Reshaping a nanobody against a Treponema SH3 domain-containing protein

The starting design is a 125-residue nanobody that lays its CDR3 loop along a strand of the target, an SH3 domain-containing protein from Treponema. All structures and outcomes here come from computational prediction and assessment of the interface, with nothing measured.

Target sequence: MTCSDNLRLRSQEATSNTVITTMKKGSKVKILKLGNAETIDGISSNWVQVEVLAGAKDKDGKSIKAGTIGWCYGGYLE

Starting nanobody, numbered sequentially along the chain: QVQLQESGGGTVQPGGSLKLSCSAAPELDFRNYLFGWFRQAPGQEREFVAGIDGYDGSTYYADSVKGRFTISRDNAMNAVYLQMNSVKAEDTAVYYCAAKRGDRVRFTVSSFRYWGQGTQVTVSS

Predicted starting complex, target first:
Amino acid sequence: MTCSDNLRLRSQEATSNTVITTMKKGSKVKILKLGNAETIDGISSNWVQVEVLAGAKDKDGKSIKAGTIGWCYGGYLE
Amino acid sequence: QVQLQESGGGTVQPGGSLKLSCSAAPELDFRNYLFGWFRQAPGQEREFVAGIDGYDGSTYYADSVKGRFTISRDNAMNAVYLQMNSVKAEDTAVYYCAAKRGDRVRFTVSSFRYWGQGTQVTVSS
């Protein structure tokens, strides 16, 4: 799966101050687990636990360690 | 569920300055939202002006306003601001404050969920 835009990676399947980093658009992830459903800004999808794949960068262009595990909103993956 | 209210619109001369404000209700955790200013002139599509990421304060600008406009926020005041400097006739429009959840960093009109009612800015000599 690929980030459709710059996309937050979180330590939990929630939005309350859990951000690990913001993944740059085009960064690749592997879905490990489905989490809770949520409707965000009119999109109905699940939070997903992901593994960050090689070559991923944050919004500032810095490398994200491959194998980093976190949660993101699955409705924003493509 | 987010209510946004703009203020600070009015008439300003070319080359002048004006500061717009946007307040949110009910209480928001700004860290979970992106905020944007958009504008619409008569007969035109609503267009992006400036945006701010509530989490880290990163700012984004349309090319037409870079170097002239500054978006900022004040967490204590629960507010977002647009400082408009060196205004031009083409800046005449209704200005809208908008908000969305911040997990996807995208500043298109269609991506924003919550909108204010707008405030008129008129640049005339």
């Amino acid at each position: 799966m690929t980030c459709s835009d710059n996309l937050r990676l979180r330590s939990q399947e929630a939005t309350s101050n859990t951000v690990i980093t913001t993944m740059k658009k085009g960064s690749k992830v592997k879905i490990l687990k489905l989490g809770n459903a949520e409707t965000i800004d009119g999109i109905s999808s699940n939070w997903v636990q992901v593994e960050v794949l090689a070559g991923a960068k944050d919004k500032d262009g810095k490398s994200i360690k491959a194998g980093t595990i976190g949660w993101c909103y699955g409705g924003y993956l493509e | 569920q987010v209510q946004l209210q703009e203020s600070g619109g009015g008439t300003v001369q070319p080359g002048g300055s004006l500061k717009l404000s946007c307040s949110a209700a009910p209480e928001l955790d700004f860290r979970n939202y992106l905020f944007g200013w958009f504008r619409q002139a008569p007969g035109q599509e609503r267009e992006f002006v400036a945006g701010i990421d509530g989490y880290d304060g990163s700012t984004y600008y349309a090319d037409s306003v870079k170097g002239r406009f500054t978006i900022s926020r004040d967490n204590a005041m629960n507010a977002v601001y647009l400082q408009m400097n060196s205004v031009k006739a083409e800046d005449t429009a209704v200005y809208y404050c908008a908000a969305k959840r911040g997990d996807r960093v995208r500043f298109t009109v269609s991506s924003f969920r919550y909108w204010g009612q707008g405030t008129q800015v008129t640049v005339s000599s």

In CDR3, the backbones of G102, D103 and V105 hydrogen-bond to target R8 and N6. Around them, R101, D103 and R106 form salt bridges with target E38, R10 and D5, respectively, while R104 rests against target D5 and Y76, and R113 against target D41. In CDR2, D53 and Y55 meet target R8, and D56 and S58 meet target K59. In CDR1, R31 and N32 touch target N17 and T15. Each candidate makes replacements in the running best, initially this design, and is compared with it.

The first candidate combines R31Q, Y55G, D103L and R113N, and ranks far worse. The prediction cannot place it reliably. Leucine cannot keep the salt bridge to target R10, and glycine removes the ring that covered target R8 and V19, though no single replacement can be blamed.

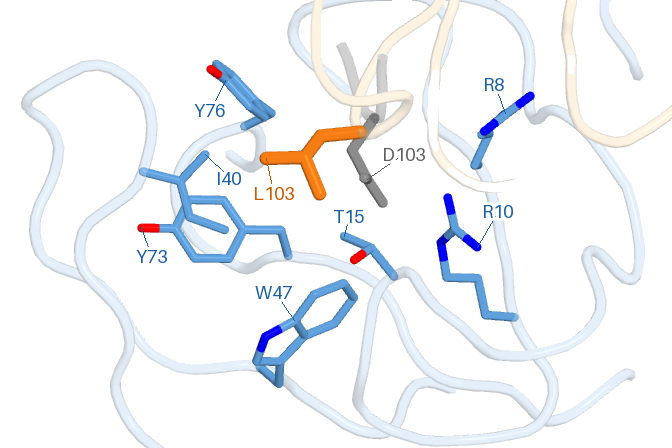
D103L is shown near target R8, R10 and Y76, with the old side chain gray, the new one orange and target residues blue. Throughout, dashed lines are the polar contacts of just the one model drawn; only those that persist from model to model count as bonds in the text.

D53P with R101G comes out behind in the prediction. The binding geometry is uncertain, plausibly because the replacements remove salt bridges to target R8 and E38 together.

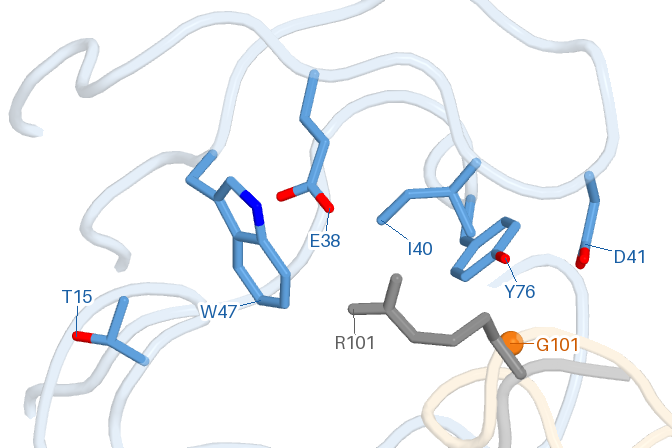
R101G is shown with target E38, I40 and D41.

With V105I, computed binding goes up. Isoleucine keeps valine's backbone hydrogen bonding and side-chain contact with target N6. Both residues are β-branched and suit an extended strand, and the extra carbon may fill the space a little more fully. This becomes the running best.

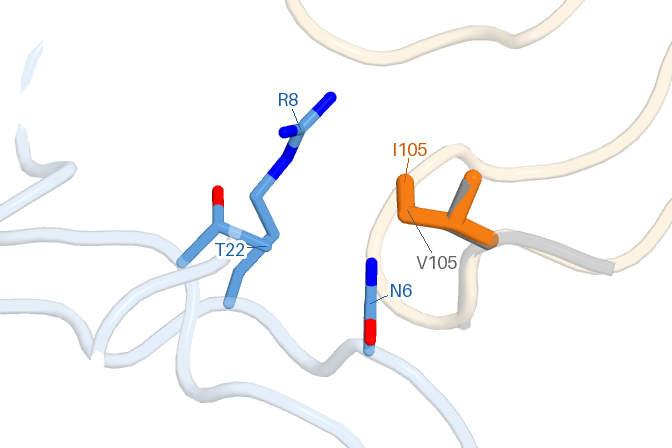
V105I is shown with target N6, R8 and T22.

The pair N32A and K100N underperforms in silico. Alanine gives up a light touch on the target loop around T15, while N100 gains a hydrogen bond to target D41. Neighboring R101 loses its hold on D41 as R104 bridges to it, so the new bonds may come at the expense of existing ones.

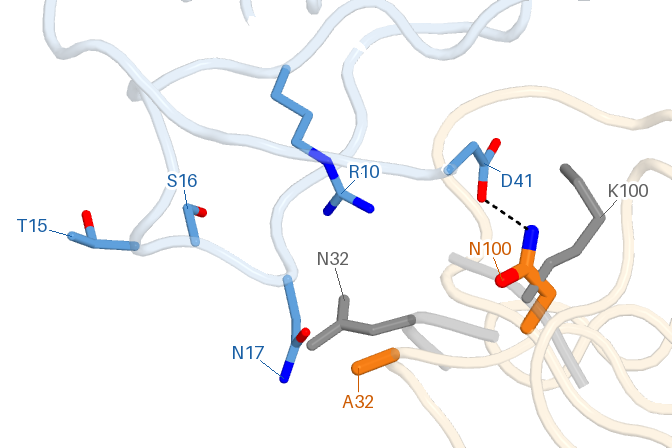
N32A and K100N are shown with target T15, S16 and D41.

K100R alone is expected to hurt. Lysine only grazed target D41, whereas arginine forms a salt bridge with it. The contacts do not explain the result, a reminder that an added charge pair need not improve an interface.

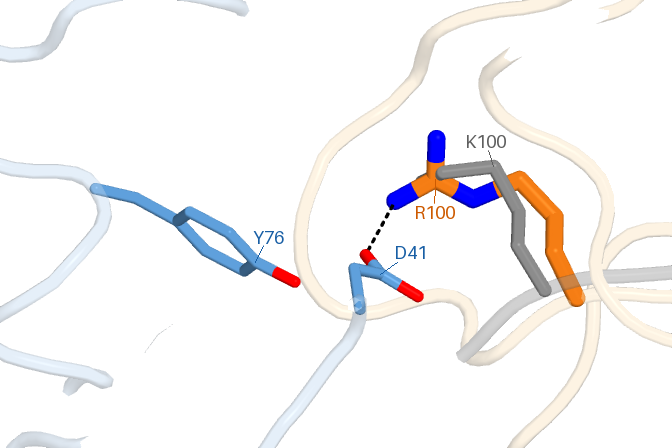
K100R is shown with target D41 and Y76.

Together, S58D and R106K rank better. In CDR2, aspartate turns a faint contact with target K59 into a salt bridge, while lysine preserves the CDR3 bridge to target D5. The new charge pair is a plausible source of the gain, though neither replacement is tested alone. Both join I105 in the running best.

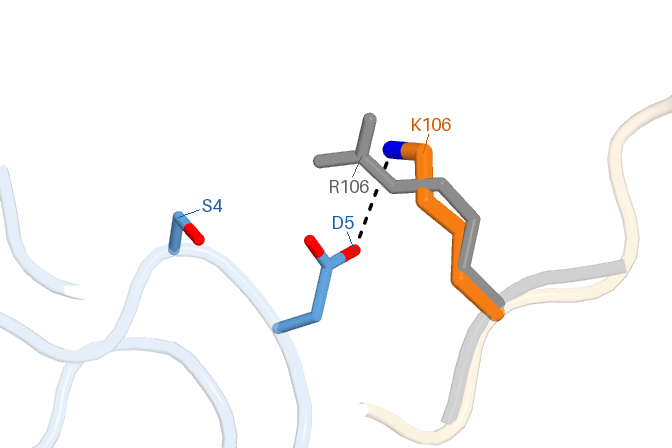
R106K is shown with target S4 and D5.

Computed binding drops sharply with R31D, N32D, R101Q and I105V. Neutral glutamine loses the salt bridge to target E38 and the backbone bond to target D41, and the CDR1 aspartates lose hydrogen bonds to target N17 and S16. The K106 bridge to target D5 also disappears, suggesting a disturbance that spreads along CDR3.

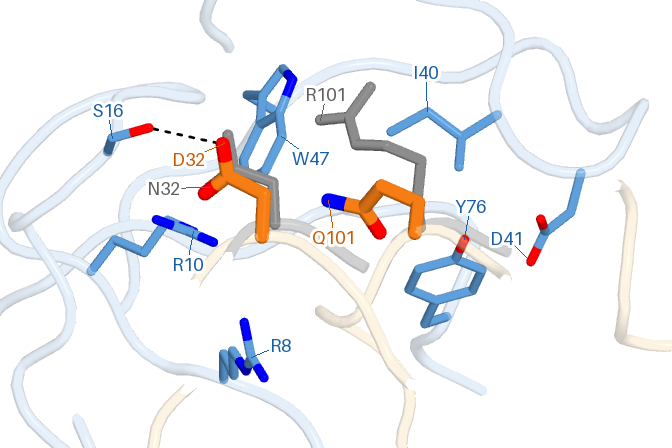
R101Q and N32D are shown with target R10, S16, I40 and D41.

A candidate carrying R31D, D58S, K100D and D103E ranks worse. E103 keeps the bridge to target R10 and reaches target W47. However, D31 loses target N17, S58 trades its salt bridge with target K59 for a hydrogen bond, and R101 slips off target I40 and D41. These losses may mask whatever glutamate contributes.

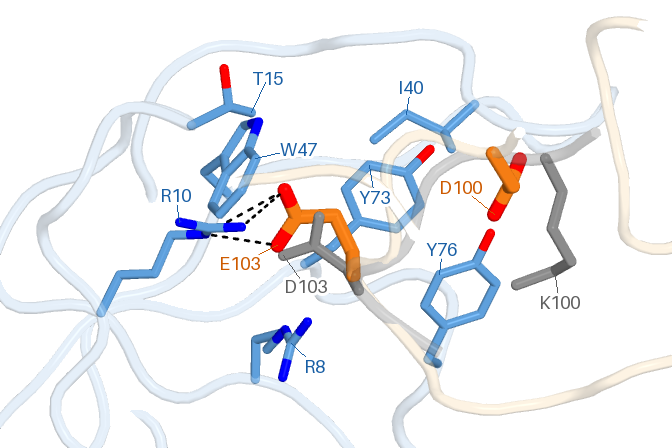
D103E and K100D are shown with target R8, R10, W47 and Y76.

R31K, Y55F, G102P and R113F fall far behind in the prediction. No dependable complex emerges. Proline is one suspect, since it restricts the backbone and lacks an amide hydrogen just where G102 bonded to target R8.

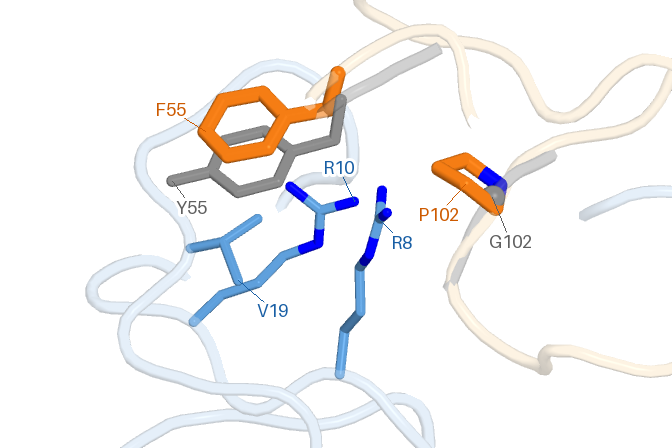
Y55F and G102P are shown with target R8, R10 and V19.

G102Y plus D103R is expected to hurt greatly. The nanobody's placement is unresolved, but the chemistry suggests a reason: a positive side chain replaces the acidic partner of target R10, and a bulky ring replaces glycine immediately beside it.

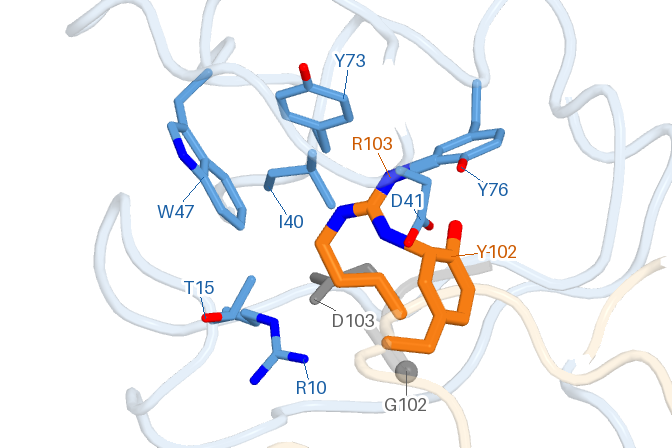
D103R and G102Y are shown with target R10, D41 and Y76.

The combination R31D, Y55N, K100H and I105P underperforms by a wide margin in silico. It too lacks a trustworthy docked structure. Proline at 105 would probably disrupt backbone pairing with target N6, and asparagine offers less surface than tyrosine to target R8 and V19.

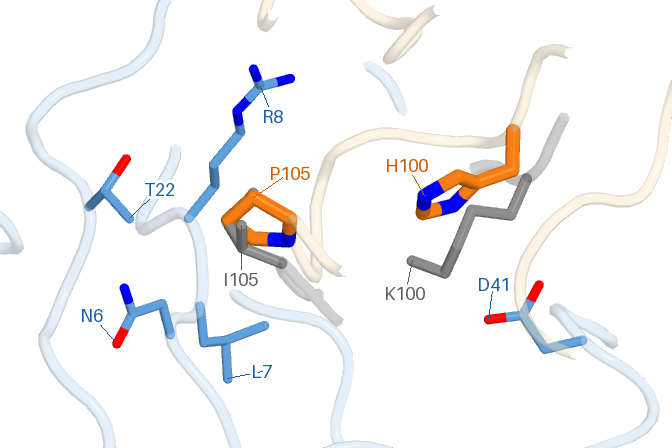
I105P and K100H are shown with target N6, R8 and D41.

On its own, R104Y ranks far worse. Tyrosine still lies against target D5 and Y76 and adds a hydrogen bond to target S4, but binder D103 loses contact with Y76. The ring may crowd its neighbor, or the missing positive charge may matter beside the acidic D5.

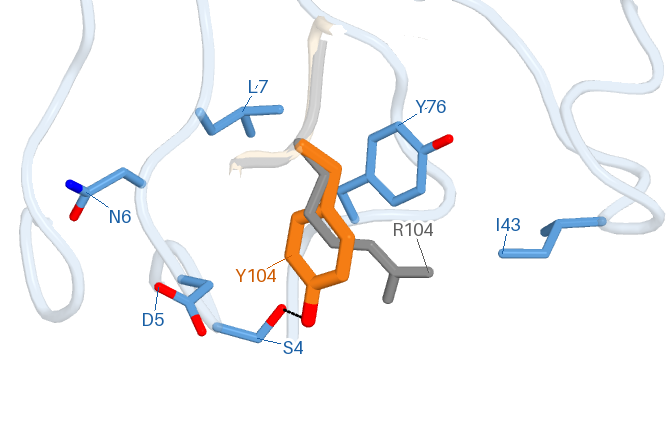
R104Y is shown with target S4, D5 and Y76.

For N32R, D53S, G102S and R113K, computed binding goes down steeply. The prediction does not settle on an arrangement. Target R8 may be the sensitive point, because D53S removes its charge partner and G102S alters the residue bonded to it through the backbone.

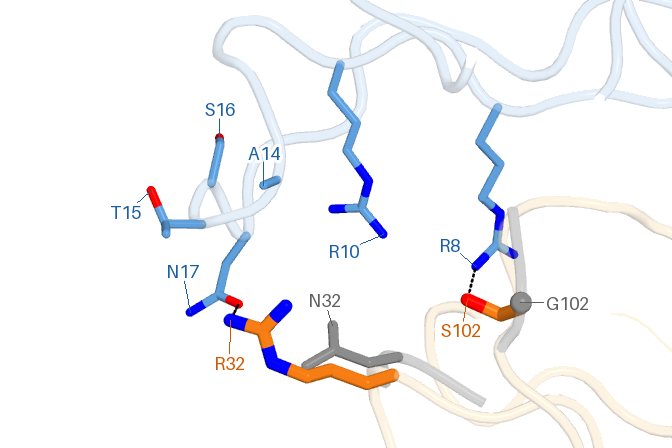
N32R and G102S are shown with target R8, R10, T15 and S16.

K100N paired with G102Y comes out far behind in the prediction. N100 makes no lasting contact. Y102 no longer bonds to target R8 and instead lies against target I40, D41 and Y76, while R101 loses target E38, I40 and its backbone bond to D41. The ring appears to displace the arginine, which suggests that glycine is useful for the room it leaves.

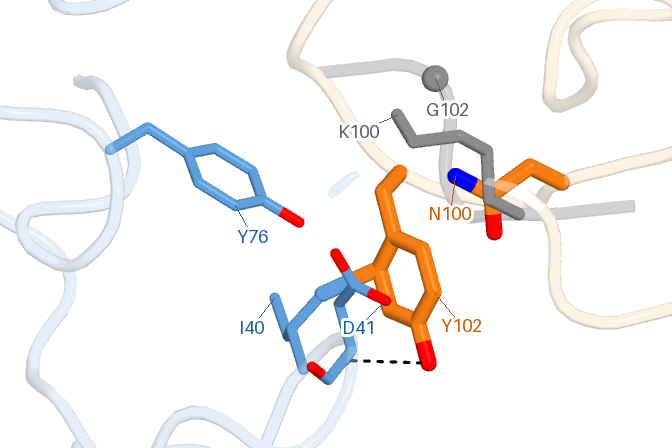
G102Y and K100N are shown with target I40, D41 and Y76.

The single replacement K106Y ranks far worse. Lysine had formed a salt bridge with target D5, and with tyrosine the complex cannot be modelled with confidence. Since arginine and lysine both serve here, the position probably needs a flexible, positive side chain.

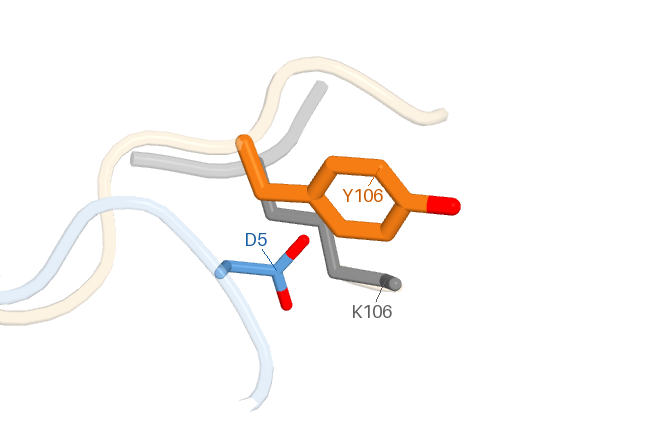
K106Y is shown with target D5.

D58W, G102F, R104E and R113Y underperform badly in silico. No reliable structure is available to separate their effects. Tryptophan forfeits the bridge to target K59, phenylalanine fills the glycine position, and glutamate would put a negative charge beside target D5.

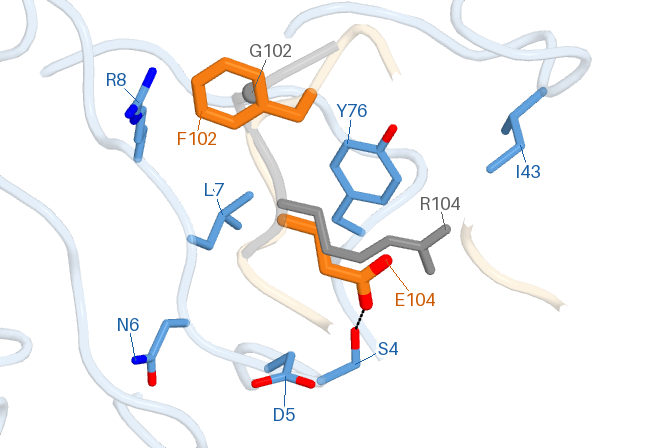
R104E and G102F are shown with target D5, R8 and Y76.

A candidate with K100Q, D103E, V109L and S111T comes out ahead in the prediction. E103 retains the backbone pairing with target R8 and the bridge to target R10, and its longer chain touches target W47 as well as Y76. Q100 and T111 only brush target D41, and L109 makes no persistent contact. Glutamate's reach is an attractive explanation, but it also appeared in an earlier losing combination and is never isolated. All four replacements enter the running best.

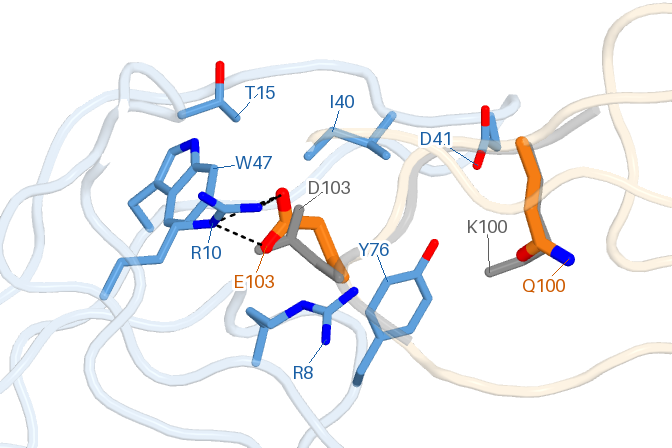
D103E and K100Q are shown with target R10, D41, W47 and Y76.

Computed binding goes down with R113H. Histidine stays against target D41 and adds a hydrogen bond, yet CDR1 loses its bonds to target N17 and T15. The shorter, mostly neutral side chain may suit the aspartate less well or shift how the nanobody sits.

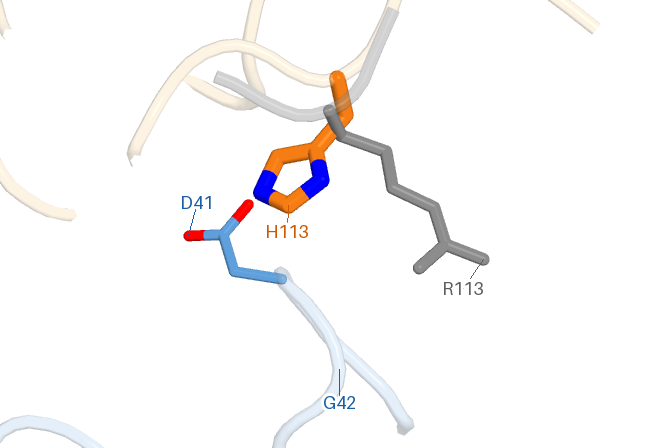
R113H is shown with target D41 and G42.

R104A with R113N ranks far worse. Alanine still touches target D5 and Y76, but N113 leaves target D41, CDR1 loses its hydrogen bonds, and Y55 comes off target R8. As with tyrosine at 104, keeping the same neighbors seems insufficient without arginine, although the replacement at 113 may share the blame.

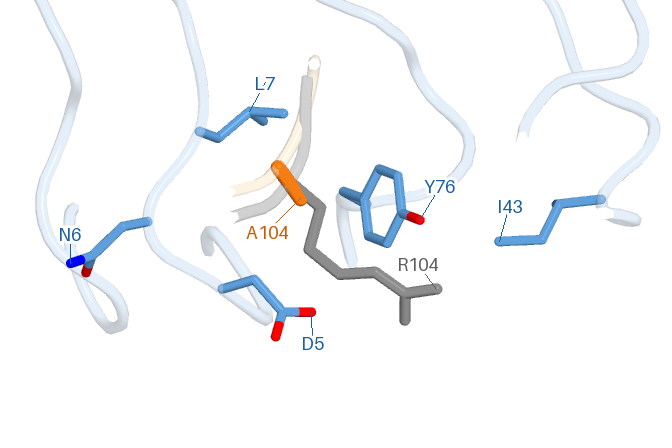
R104A is shown with target D5, N6 and Y76.

The best design overall therefore carries S58D, K100Q, D103E, V105I, R106K, V109L and S111T. It ranks far better than the start, and its interface is predicted with confidence.

Final sequence: QVQLQESGGGTVQPGGSLKLSCSAAPELDFRNYLFGWFRQAPGQEREFVAGIDGYDGDTYYADSVKGRFTISRDNAMNAVYLQMNSVKAEDTAVYYCAAQRGERIKFTLSTFRYWGQGTQVTVSS

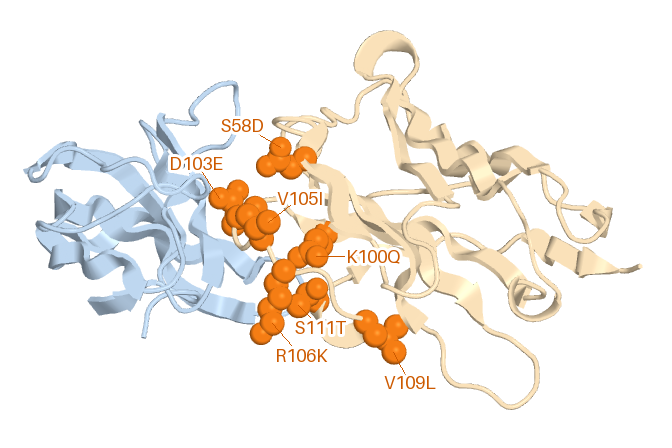
The final complex is shown with the target pale blue, the binder pale orange and side chains that differ from the start as orange spheres.

The predictions favor a binder whose CDR3 pairs with the target backbone at N6 and R8, with glycine at 102, an acid at 103 facing target R10, and a β-branched hydrophobic residue at 105, preferably isoleucine. Positive side chains surround this core: R101 for target E38 and D41, R104 and K106 beside target D5, and R113 at target D41. In CDR2, they favor acids facing target R8 and K59, with Y55 covering target R8 and V19, while CDR1 keeps polar contacts to target T15 and N17.

The predictions disfavor aromatic rings at 102, 104 and 106, proline in the pairing segment, and removal or reversal of the matched charges, although much of this evidence comes from combined replacements. Extra bonds from position 100 to target D41 bring no predicted benefit. The gains come from modest replacements that preserve the existing backbone and charge pairing.